The binder, a nanobody, covered a largely hydrophobic surface of the ribosomal silencing factor RsfS from Bacteroidota. Strands, helices and loops there presented aromatic and aliphatic side chains, with charged residues among them.

Target sequence: MITHDLRVMADAMLDKKAQNVIDIDLRPLGTAITDHFMICNADSTTNVNAIADNVIKMMREEGRKPIRTQGMENNFWIILDYGDIVAHIFLTEYREFYRLEDLWADAPHKEYKPRRVPKTKKTVTDAE

Starting nanobody: DVQLVESGGGLVQAGGSLRLSCAASGFTFSSYAMYWGRQAPGKGREWVSGISRRGRNTAYASSVKGRFTISRDNAKNTLYLQMNNLKPEDTALYYCARVDPLRGPDSDYWGQGTQVTVSS

The predicted pose of the binder on its target:
Amino acid sequence: MITHDLRVMADAMLDKKAQNVIDIDLRPLGTAITDHFMICNADSTTNVNAIADNVIKMMREEGRKPIRTQGMENNFWIILDYGDIVAHIFLTEYREFYRLEDLWADAPHKEYKPRRVPKTKKTVTDAE
Amino acid sequence: DVQLVESGGGLVQAGGSLRLSCAASGFTFSSYAMYWGRQAPGKGREWVSGISRRGRNTAYASSVKGRFTISRDNAKNTLYLQMNNLKPEDTALYYCARVDPLRGPDSDYWGQGTQVTVSS
Repeated sequence: MITHDLRVMADAMLDKKAQNVIDIDLRPLGTAITDHFMICNADSTTNVNAIADNVIKMMREEGRKPIRTQGMENNFWIILDYGDIVAHIFLTEYREFYRLEDLWADAPHKEYKPRRVPKTKKTVTDAE
Repeated sequence: DVQLVESGGGLVQAGGSLRLSCAASGFTFSSYAMYWGRQAPGKGREWVSGISRRGRNTAYASSVKGRFTISRDNAKNTLYLQMNNLKPEDTALYYCARVDPLRGPDSDYWGQGTQVTVSS
């Protein structure tokens, strides 16, 4: 189910602190490109790579693997193509350079935000 | 074979205007978003303007917004850049490129470019 897969992908991105996680729904445009772009960015190539690895891992747990991957050798712009969903994981300056969301601004956009973090108990040392 | 051929550059005085053209062949032009970039001597490439595949959405670098207008004619497979109120800092080699969101930057095709020189 595409809505579930989009949520899984977004969660994988957010777990590695991806910024500005958005879905662009291309279906209303009648294009043959794909059904969805899922776009995010990070400020380092190390973090871009970590996001991509986590997306691949979590999507594989849902029984899906990418048809095609690109950009993993330098981590400036990683593309993970699942057929109906194409993930775009950018180093921030590359997202600003290509401006994909501006070029597809006439398609519906949805932003994904982190889910609520469970309370963390702090360990208190009782010196008394 | 994908080809992009830029034209319309030249020497112009500051405050003048030029219209650049980019003739496209070897691919379905109307299926791709397009952009103009430029490269000044001793500098890296700078994104100038982009346009969606049907022309409904446009975007501009802040340095050119209000002075440059991107457009396209899908029936003629041609991309345009109208440049008004030109400044010496606009001097650069201008090139067009297509955006391929399925293959990323390695699949971007660049033309040879057209030189714009703005004199004081």

All structures and outcomes were computed rather than measured, so every effect on binding is a prediction. Numbering is sequential along each chain and follows no antibody scheme. Edits always refer to the binder.

## Mutant 1: A59R, D100F

In the binder, CDR2 Ala59 grazed target Arg99 and Asp102, and CDR3 Asp100 grazed target Trp77. The pair was predicted to be a large regression from the starting design. No reliable pose emerged. An arginine beside target Arg99 may have been repelled, though neither edit was tested alone.

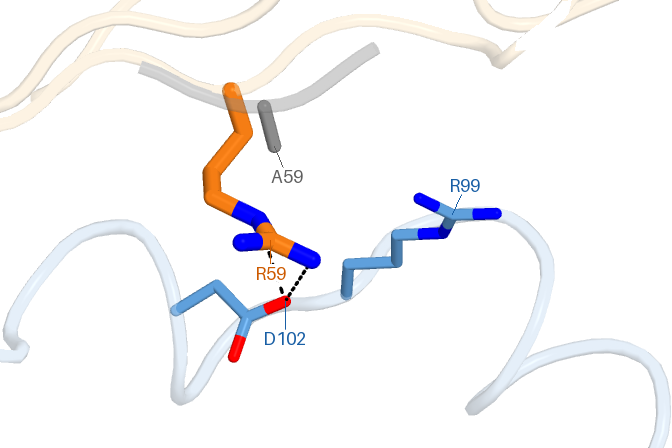
A59R beside target Arg99 and Asp102, with the old side chain gray, the new one orange and target residues blue. Here and below, any dashes link polar atoms that lie close in one sampled model; the text counts only contacts that most of the models share.

## Mutant 2: V99L, R103K

In CDR3, Val99 lightly touched target Leu100 and Leu103, while Arg103 sat near the like charge of target Arg68. Predicted affinity was similar to that of the start, which was kept. Leu99 packed against target Tyr98, Leu100 and Trp104, and Lys103 brushed target Gln70 and Ile79. The contacts did not explain why the added packing brought no gain.

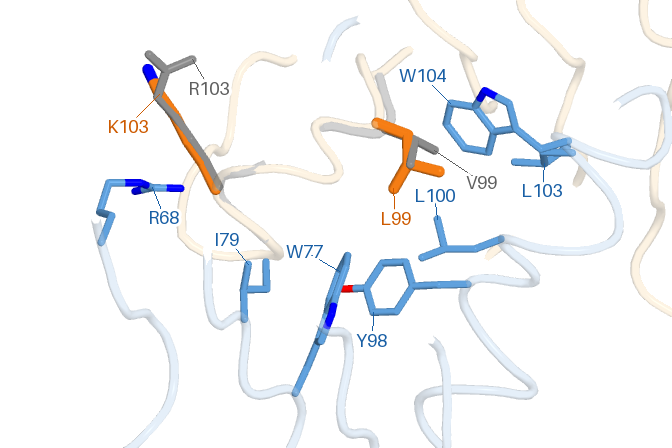
V99L and R103K with target Arg68, Ile79, Tyr98, Leu100 and Trp104.

## Mutant 3: V99P, P101L

Binder Val99 made only light contact, but CDR3 Pro101 rested on target Phe37 and Trp104 and formed a backbone hydrogen bond to target His88. Modelled affinity was severely compromised, and the binder could not be placed with confidence. Proline restricts the backbone, so moving it may have reshaped the loop.

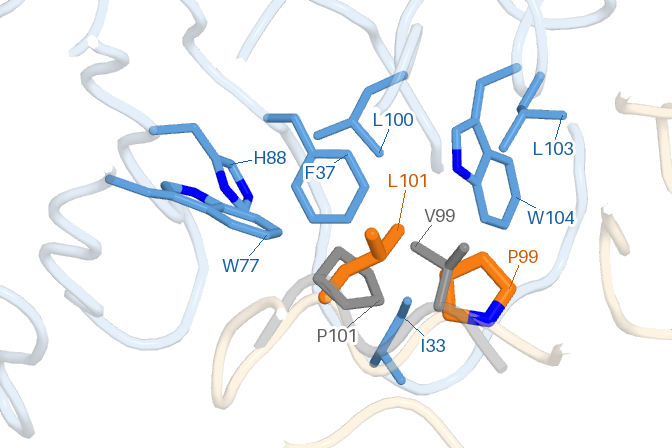
P101L and V99P with target Phe37, His88, Leu100 and Trp104.

## Mutant 4: D100E, R103G

Binder Asp100 skimmed target Trp77, and binder Arg103 lay close to target Arg68. The prediction was a steep regression from the start, with no dependable pose. Any relief from removing the positive charge may have been outweighed by glycine's flexibility or by the longer acid at position 100.

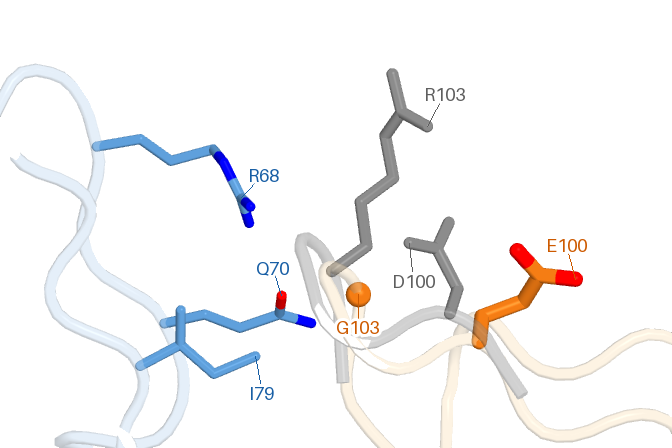
R103G and D100E with target Arg68, Gln70 and Ile79.

## Mutant 5: A59Y, D100I, L102G

Binder Ala59 and Asp100 had marginal contacts, whereas CDR3 Leu102 packed against target Ile33 and Val86. Expected affinity was far lower than the start's, and no binding mode was resolved. Losing the leucine's hydrophobic contact was a plausible cause, although the other edits could have contributed.

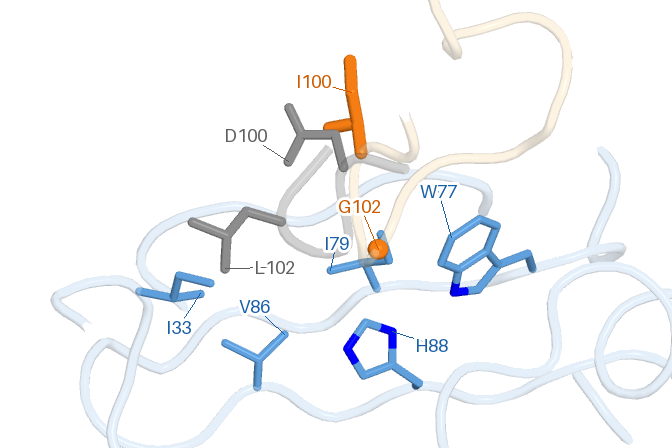
L102G and D100I laid onto the earlier design's pose, near target Ile33, Trp77 and Val86.

## Mutant 6: A33I, N57Y, P105M

CDR1 Ala33 lay against target Leu103, CDR2 Asn57 hydrogen-bonded to target Asp106, and CDR3 Pro105 rested on target Trp77 and Tyr98. Predicted affinity improved, and this mutant became the best design so far.

Binder Ile33 reached target Trp104 as well as Leu103, and binder Tyr57 met target Leu29. Met105 lay among target Phe76, Trp77, Tyr94 and Tyr98, an aromatic cluster suited to a flexible, polarizable side chain. Elsewhere, binder Pro101 gained target Leu100, and framework Trp47 lost target Phe97. Broader hydrophobic coverage probably helped, but no single edit could be credited.

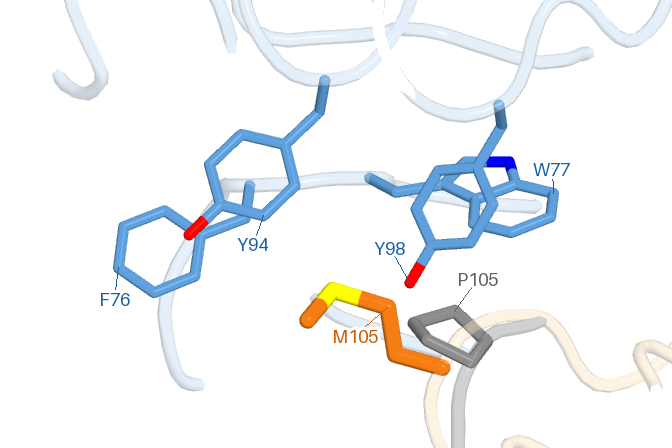
P105M with target Phe76, Trp77, Tyr94 and Tyr98.

## Mutant 7: Y57N, P101F

Binder Tyr57 leaned on target Leu29, and binder Pro101 on target Phe37 and Leu100. The computed result was a large regression from the best design so far, without a trustworthy pose. Because the starting design had accommodated Asn57, suspicion fell more on exchanging the compact proline for a bulky ring.

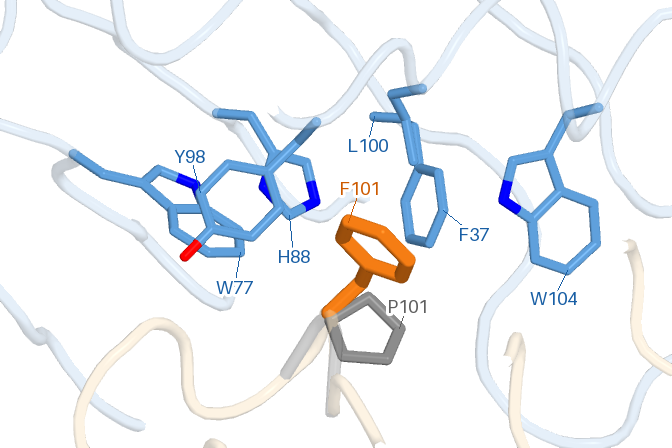
P101F with target Phe37, His88, Leu100 and Trp104.

## Mutant 8: I33M, L102W

Binder Ile33 contacted target Leu103 and Trp104, while binder Leu102 contacted the target's own Ile33 and Val86. Predicted affinity was much lower, and the placement of the binder was uncertain. Tryptophan may have been too large for the leucine's site, with methionine's share unknown.

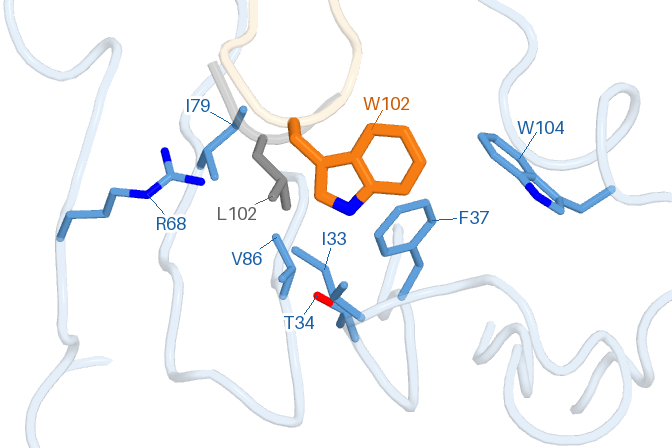
L102W with target Ile33, Phe37, Ile79 and Val86.

## Mutant 9: I51M, G104Q

CDR2 Ile51 grazed target Leu103, and CDR3 Gly104 grazed target Trp77 and Ile79. Modelled affinity was badly compromised. With no convincing pose, contacts offered no explanation, though the loop may have needed glycine's small size or backbone freedom.

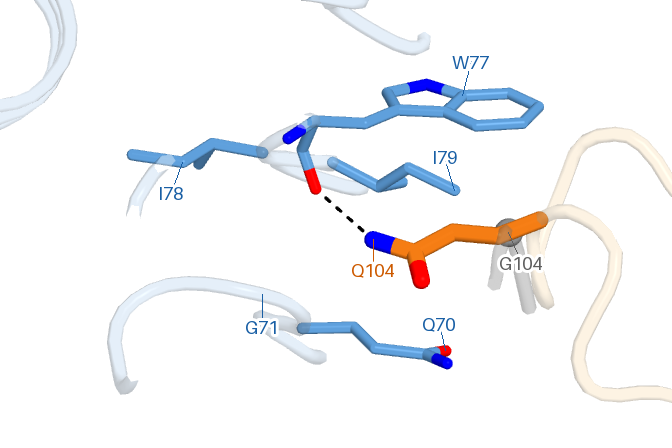
G104Q with target Gln70, Trp77 and Ile79.

## Mutant 10: L102I, D106T

Binder Leu102 sat against target Ile33 and Val86, and CDR3 Asp106 lay near the like charge of target Glu73. A major regression was predicted, and no firm pose was found. Isoleucine's branching near the backbone might have fitted poorly, or the aspartate might have supported the loop despite its acidic neighbor.

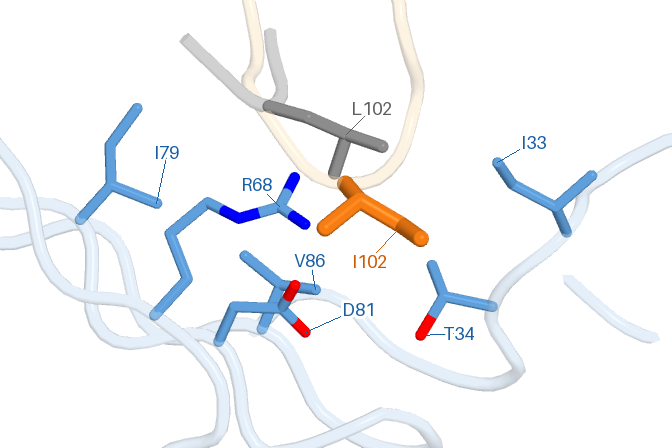
L102I with target Ile33, Ile79 and Val86.

## Mutant 11: S52D, R103L

CDR2 Ser52 just reached target Leu103, and binder Arg103 now brushed target Gln70 and Ile79. Predicted affinity was higher than for the best design so far, and both edits were carried forward. Asp52 kept the same faint contact, while binder Leu103 packed against target Arg68. Leucine could plausibly use that arginine's aliphatic stem without charge repulsion, although its effect was not isolated from S52D.

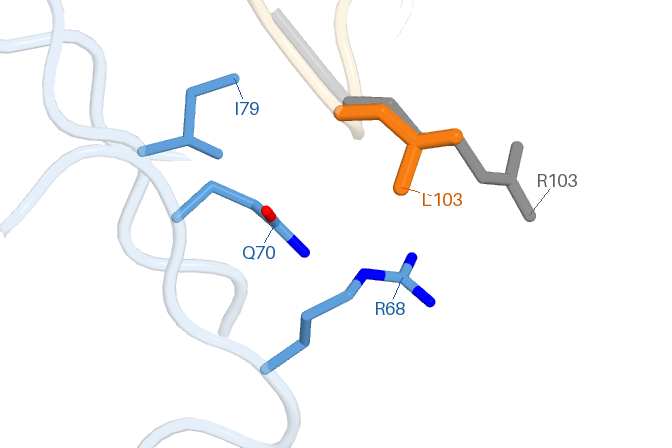
R103L with target Arg68, Gln70 and Ile79.

## Mutant 12: I33D, R53G

Binder Ile33 packed against target Leu103 and Trp104, and CDR2 Arg53 hydrogen-bonded to the backbone of target Thr31. Expected affinity was heavily compromised. Binder Asp33 and Val99 now met target Tyr98, and Gly53 held no lasting contact. Binder Pro101 lost target Ile33, and binder Leu103 lost target Arg68. Placing a charge at a hydrophobic patch while removing a hydrogen bond probably shifted the interface.

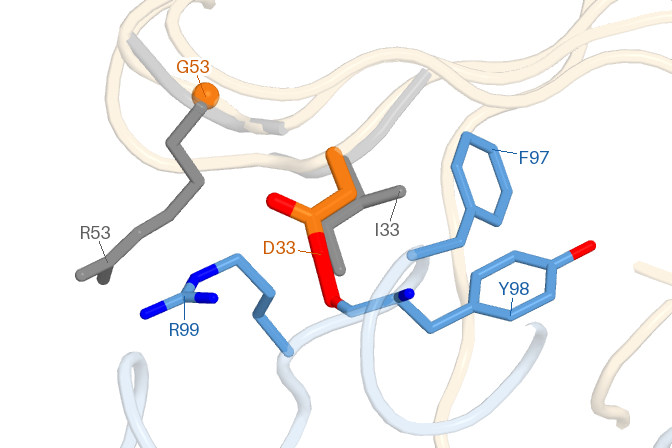
I33D and R53G, with the old binder laid onto the new pose, near target Phe97, Tyr98 and Arg99.

## Mutant 13: I33T, Y57P

Binder Ile33 covered target Leu103 and Trp104. Binder Tyr57 packed against target Leu29 and Trp104 and hydrogen-bonded to the Leu29 backbone. The prediction was a large regression from the best design so far.

Thr33 kept only target Leu103, and Pro57 had no stable partner. Binder Arg56 gained a salt bridge to target Asp106, but binder Tyr35, Arg53 and Ala59 lost their contacts with target Tyr98, Thr31 and Asp102, respectively. The smaller side chains likely covered less surface, and proline may have distorted CDR2.

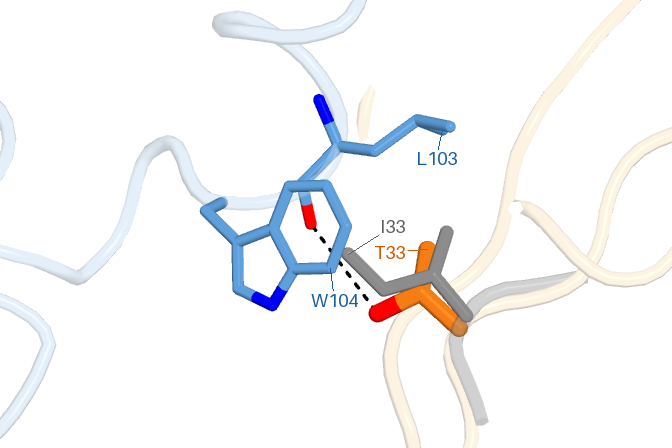
I33T, with the old binder laid onto the new pose, near target Leu103 and Trp104.

## Mutant 14: R54N, P101N, L102N

CDR2 Arg54 skimmed target Gly30. Binder Pro101 and Leu102 together covered target Ile33, Phe37, Val86 and Leu100. Computed affinity was far lower, with no credible pose. Polar amides were probably poor substitutes on so hydrophobic a surface.

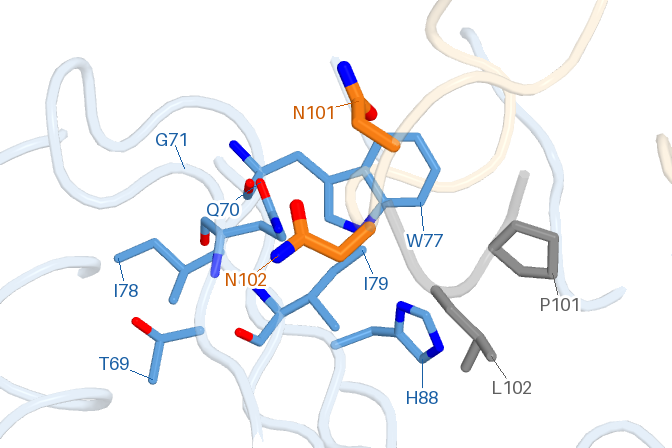
L102N and P101N laid onto the earlier design's pose, near target Gln70, Trp77, Ile79 and His88.

## Mutant 15: Y35F, D52F, L103V

CDR1 Tyr35 rested on target Tyr98, binder Asp52 grazed target Leu103, and binder Leu103 lay against target Arg68. Predicted affinity was severely compromised.

Phe35 kept its partner and Phe52 reached target Thr31, Ile33 and Trp104, but Val103 only brushed target Gln70 and Ile79. Binder Pro101 lost its packing with target Ile33, as did binder Asp108 with target Tyr98. Phe52 may have crowded CDR3, and valine may have been too short to replace leucine.

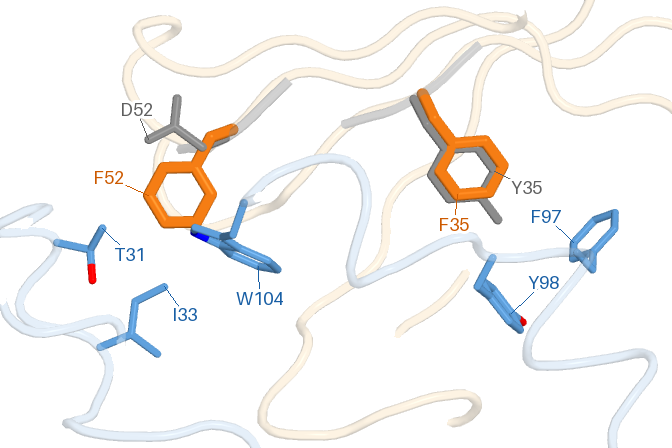
D52F and Y35F with target Thr31, Ile33, Tyr98 and Trp104.

## Mutant 16: Y35F, R54S

Binder Tyr35 packed against target Tyr98, and binder Arg54 made glancing contact with target Gly30. The pair was a predicted improvement on the best design so far, and both edits were kept. Phe35 still met target Tyr98, while Ser54 had no persistent contact, so the contacts did not explain the gain. The result did suggest that the previous mutant's loss had involved D52F or L103V.

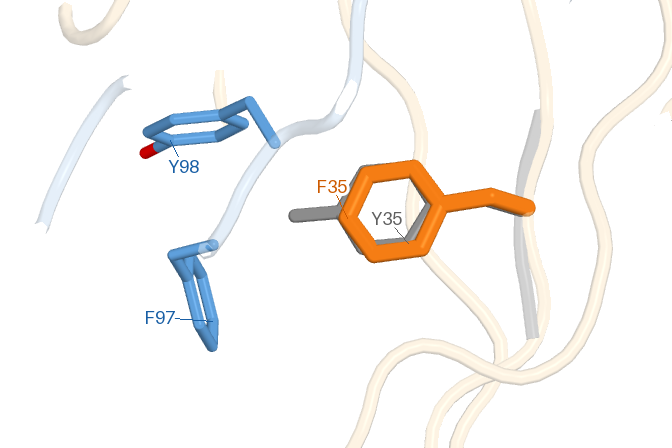
Y35F with target Phe97 and Tyr98.

## Mutant 17: G50V, L102G

CDR2 Gly50 lightly touched target Leu103, and binder Leu102 remained against target Ile33 and Val86. Modelled affinity was far lower, and no pose could be assigned reliably. Removing the leucine side chain again seemed a likely cause, although valine could also have crowded position 50.

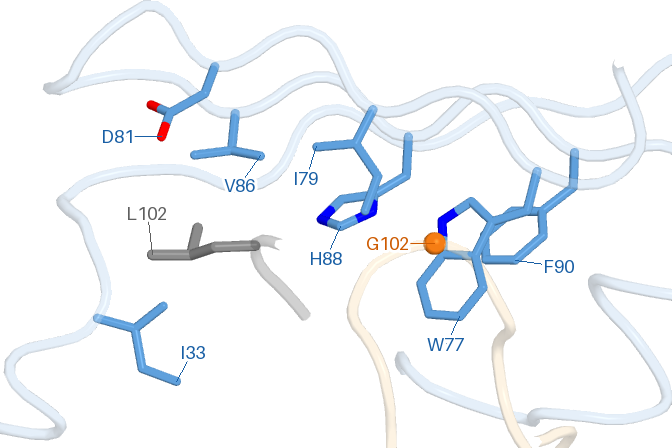
L102G laid onto the earlier design's pose, near target Ile33, Ile79 and Val86.

## The overall best design

Mutant 16 was the best overall and was predicted to bind far better than the start. It carried A33I, Y35F, S52D, R54S, N57Y, R103L and P105M, and its interface was modelled with confidence.

Final nanobody: DVQLVESGGGLVQAGGSLRLSCAASGFTFSSYIMFWGRQAPGKGREWVSGIDRSGRYTAYASSVKGRFTISRDNAKNTLYLQMNNLKPEDTALYYCARVDPLLGMDSDYWGQGTQVTVSS

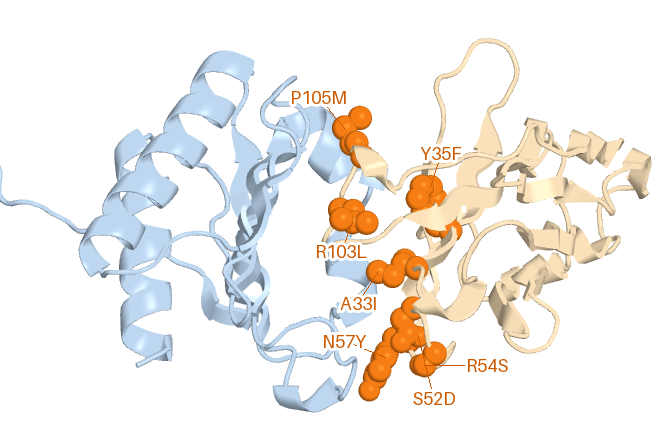
The whole final complex, with the target pale blue, the binder pale orange and side chains that differ from the start as orange spheres.

## What this target wants from a binder

The predictions favored a hydrophobic CDR3 tip of a particular shape: Pro101 against target Ile33, Phe37 and Leu100, and Leu102 against target Ile33 and Val86. Every mutant that altered either lost a reliable pose, though each carried more than one edit. Nearby, the models favored an uncharged leucine at binder position 103 beside target Arg68, and a flexible methionine at 105 among target Phe76, Trp77, Tyr94 and Tyr98.

Around that core, the favored design placed an aliphatic Ile33 on target Leu103 and Trp104, and an aromatic Phe35 on target Tyr98. Its Tyr57 packed against target Leu29 and bonded to that residue's backbone, while its Arg53 bonded to the backbone of target Thr31 and its Asp108 to target Tyr98. Framework Arg45 and Trp110 covered target Phe97, and framework Trp47 covered target Arg99.

With the caution that edits always came in groups, the predictions argued against polar residues at binder position 33, proline at 57, bulk at 52, and most changes that added or removed glycine or proline in CDR3, with P105M the exception. They favored wider hydrophobic coverage that left the packing of binder Pro101 and Leu102 largely in place.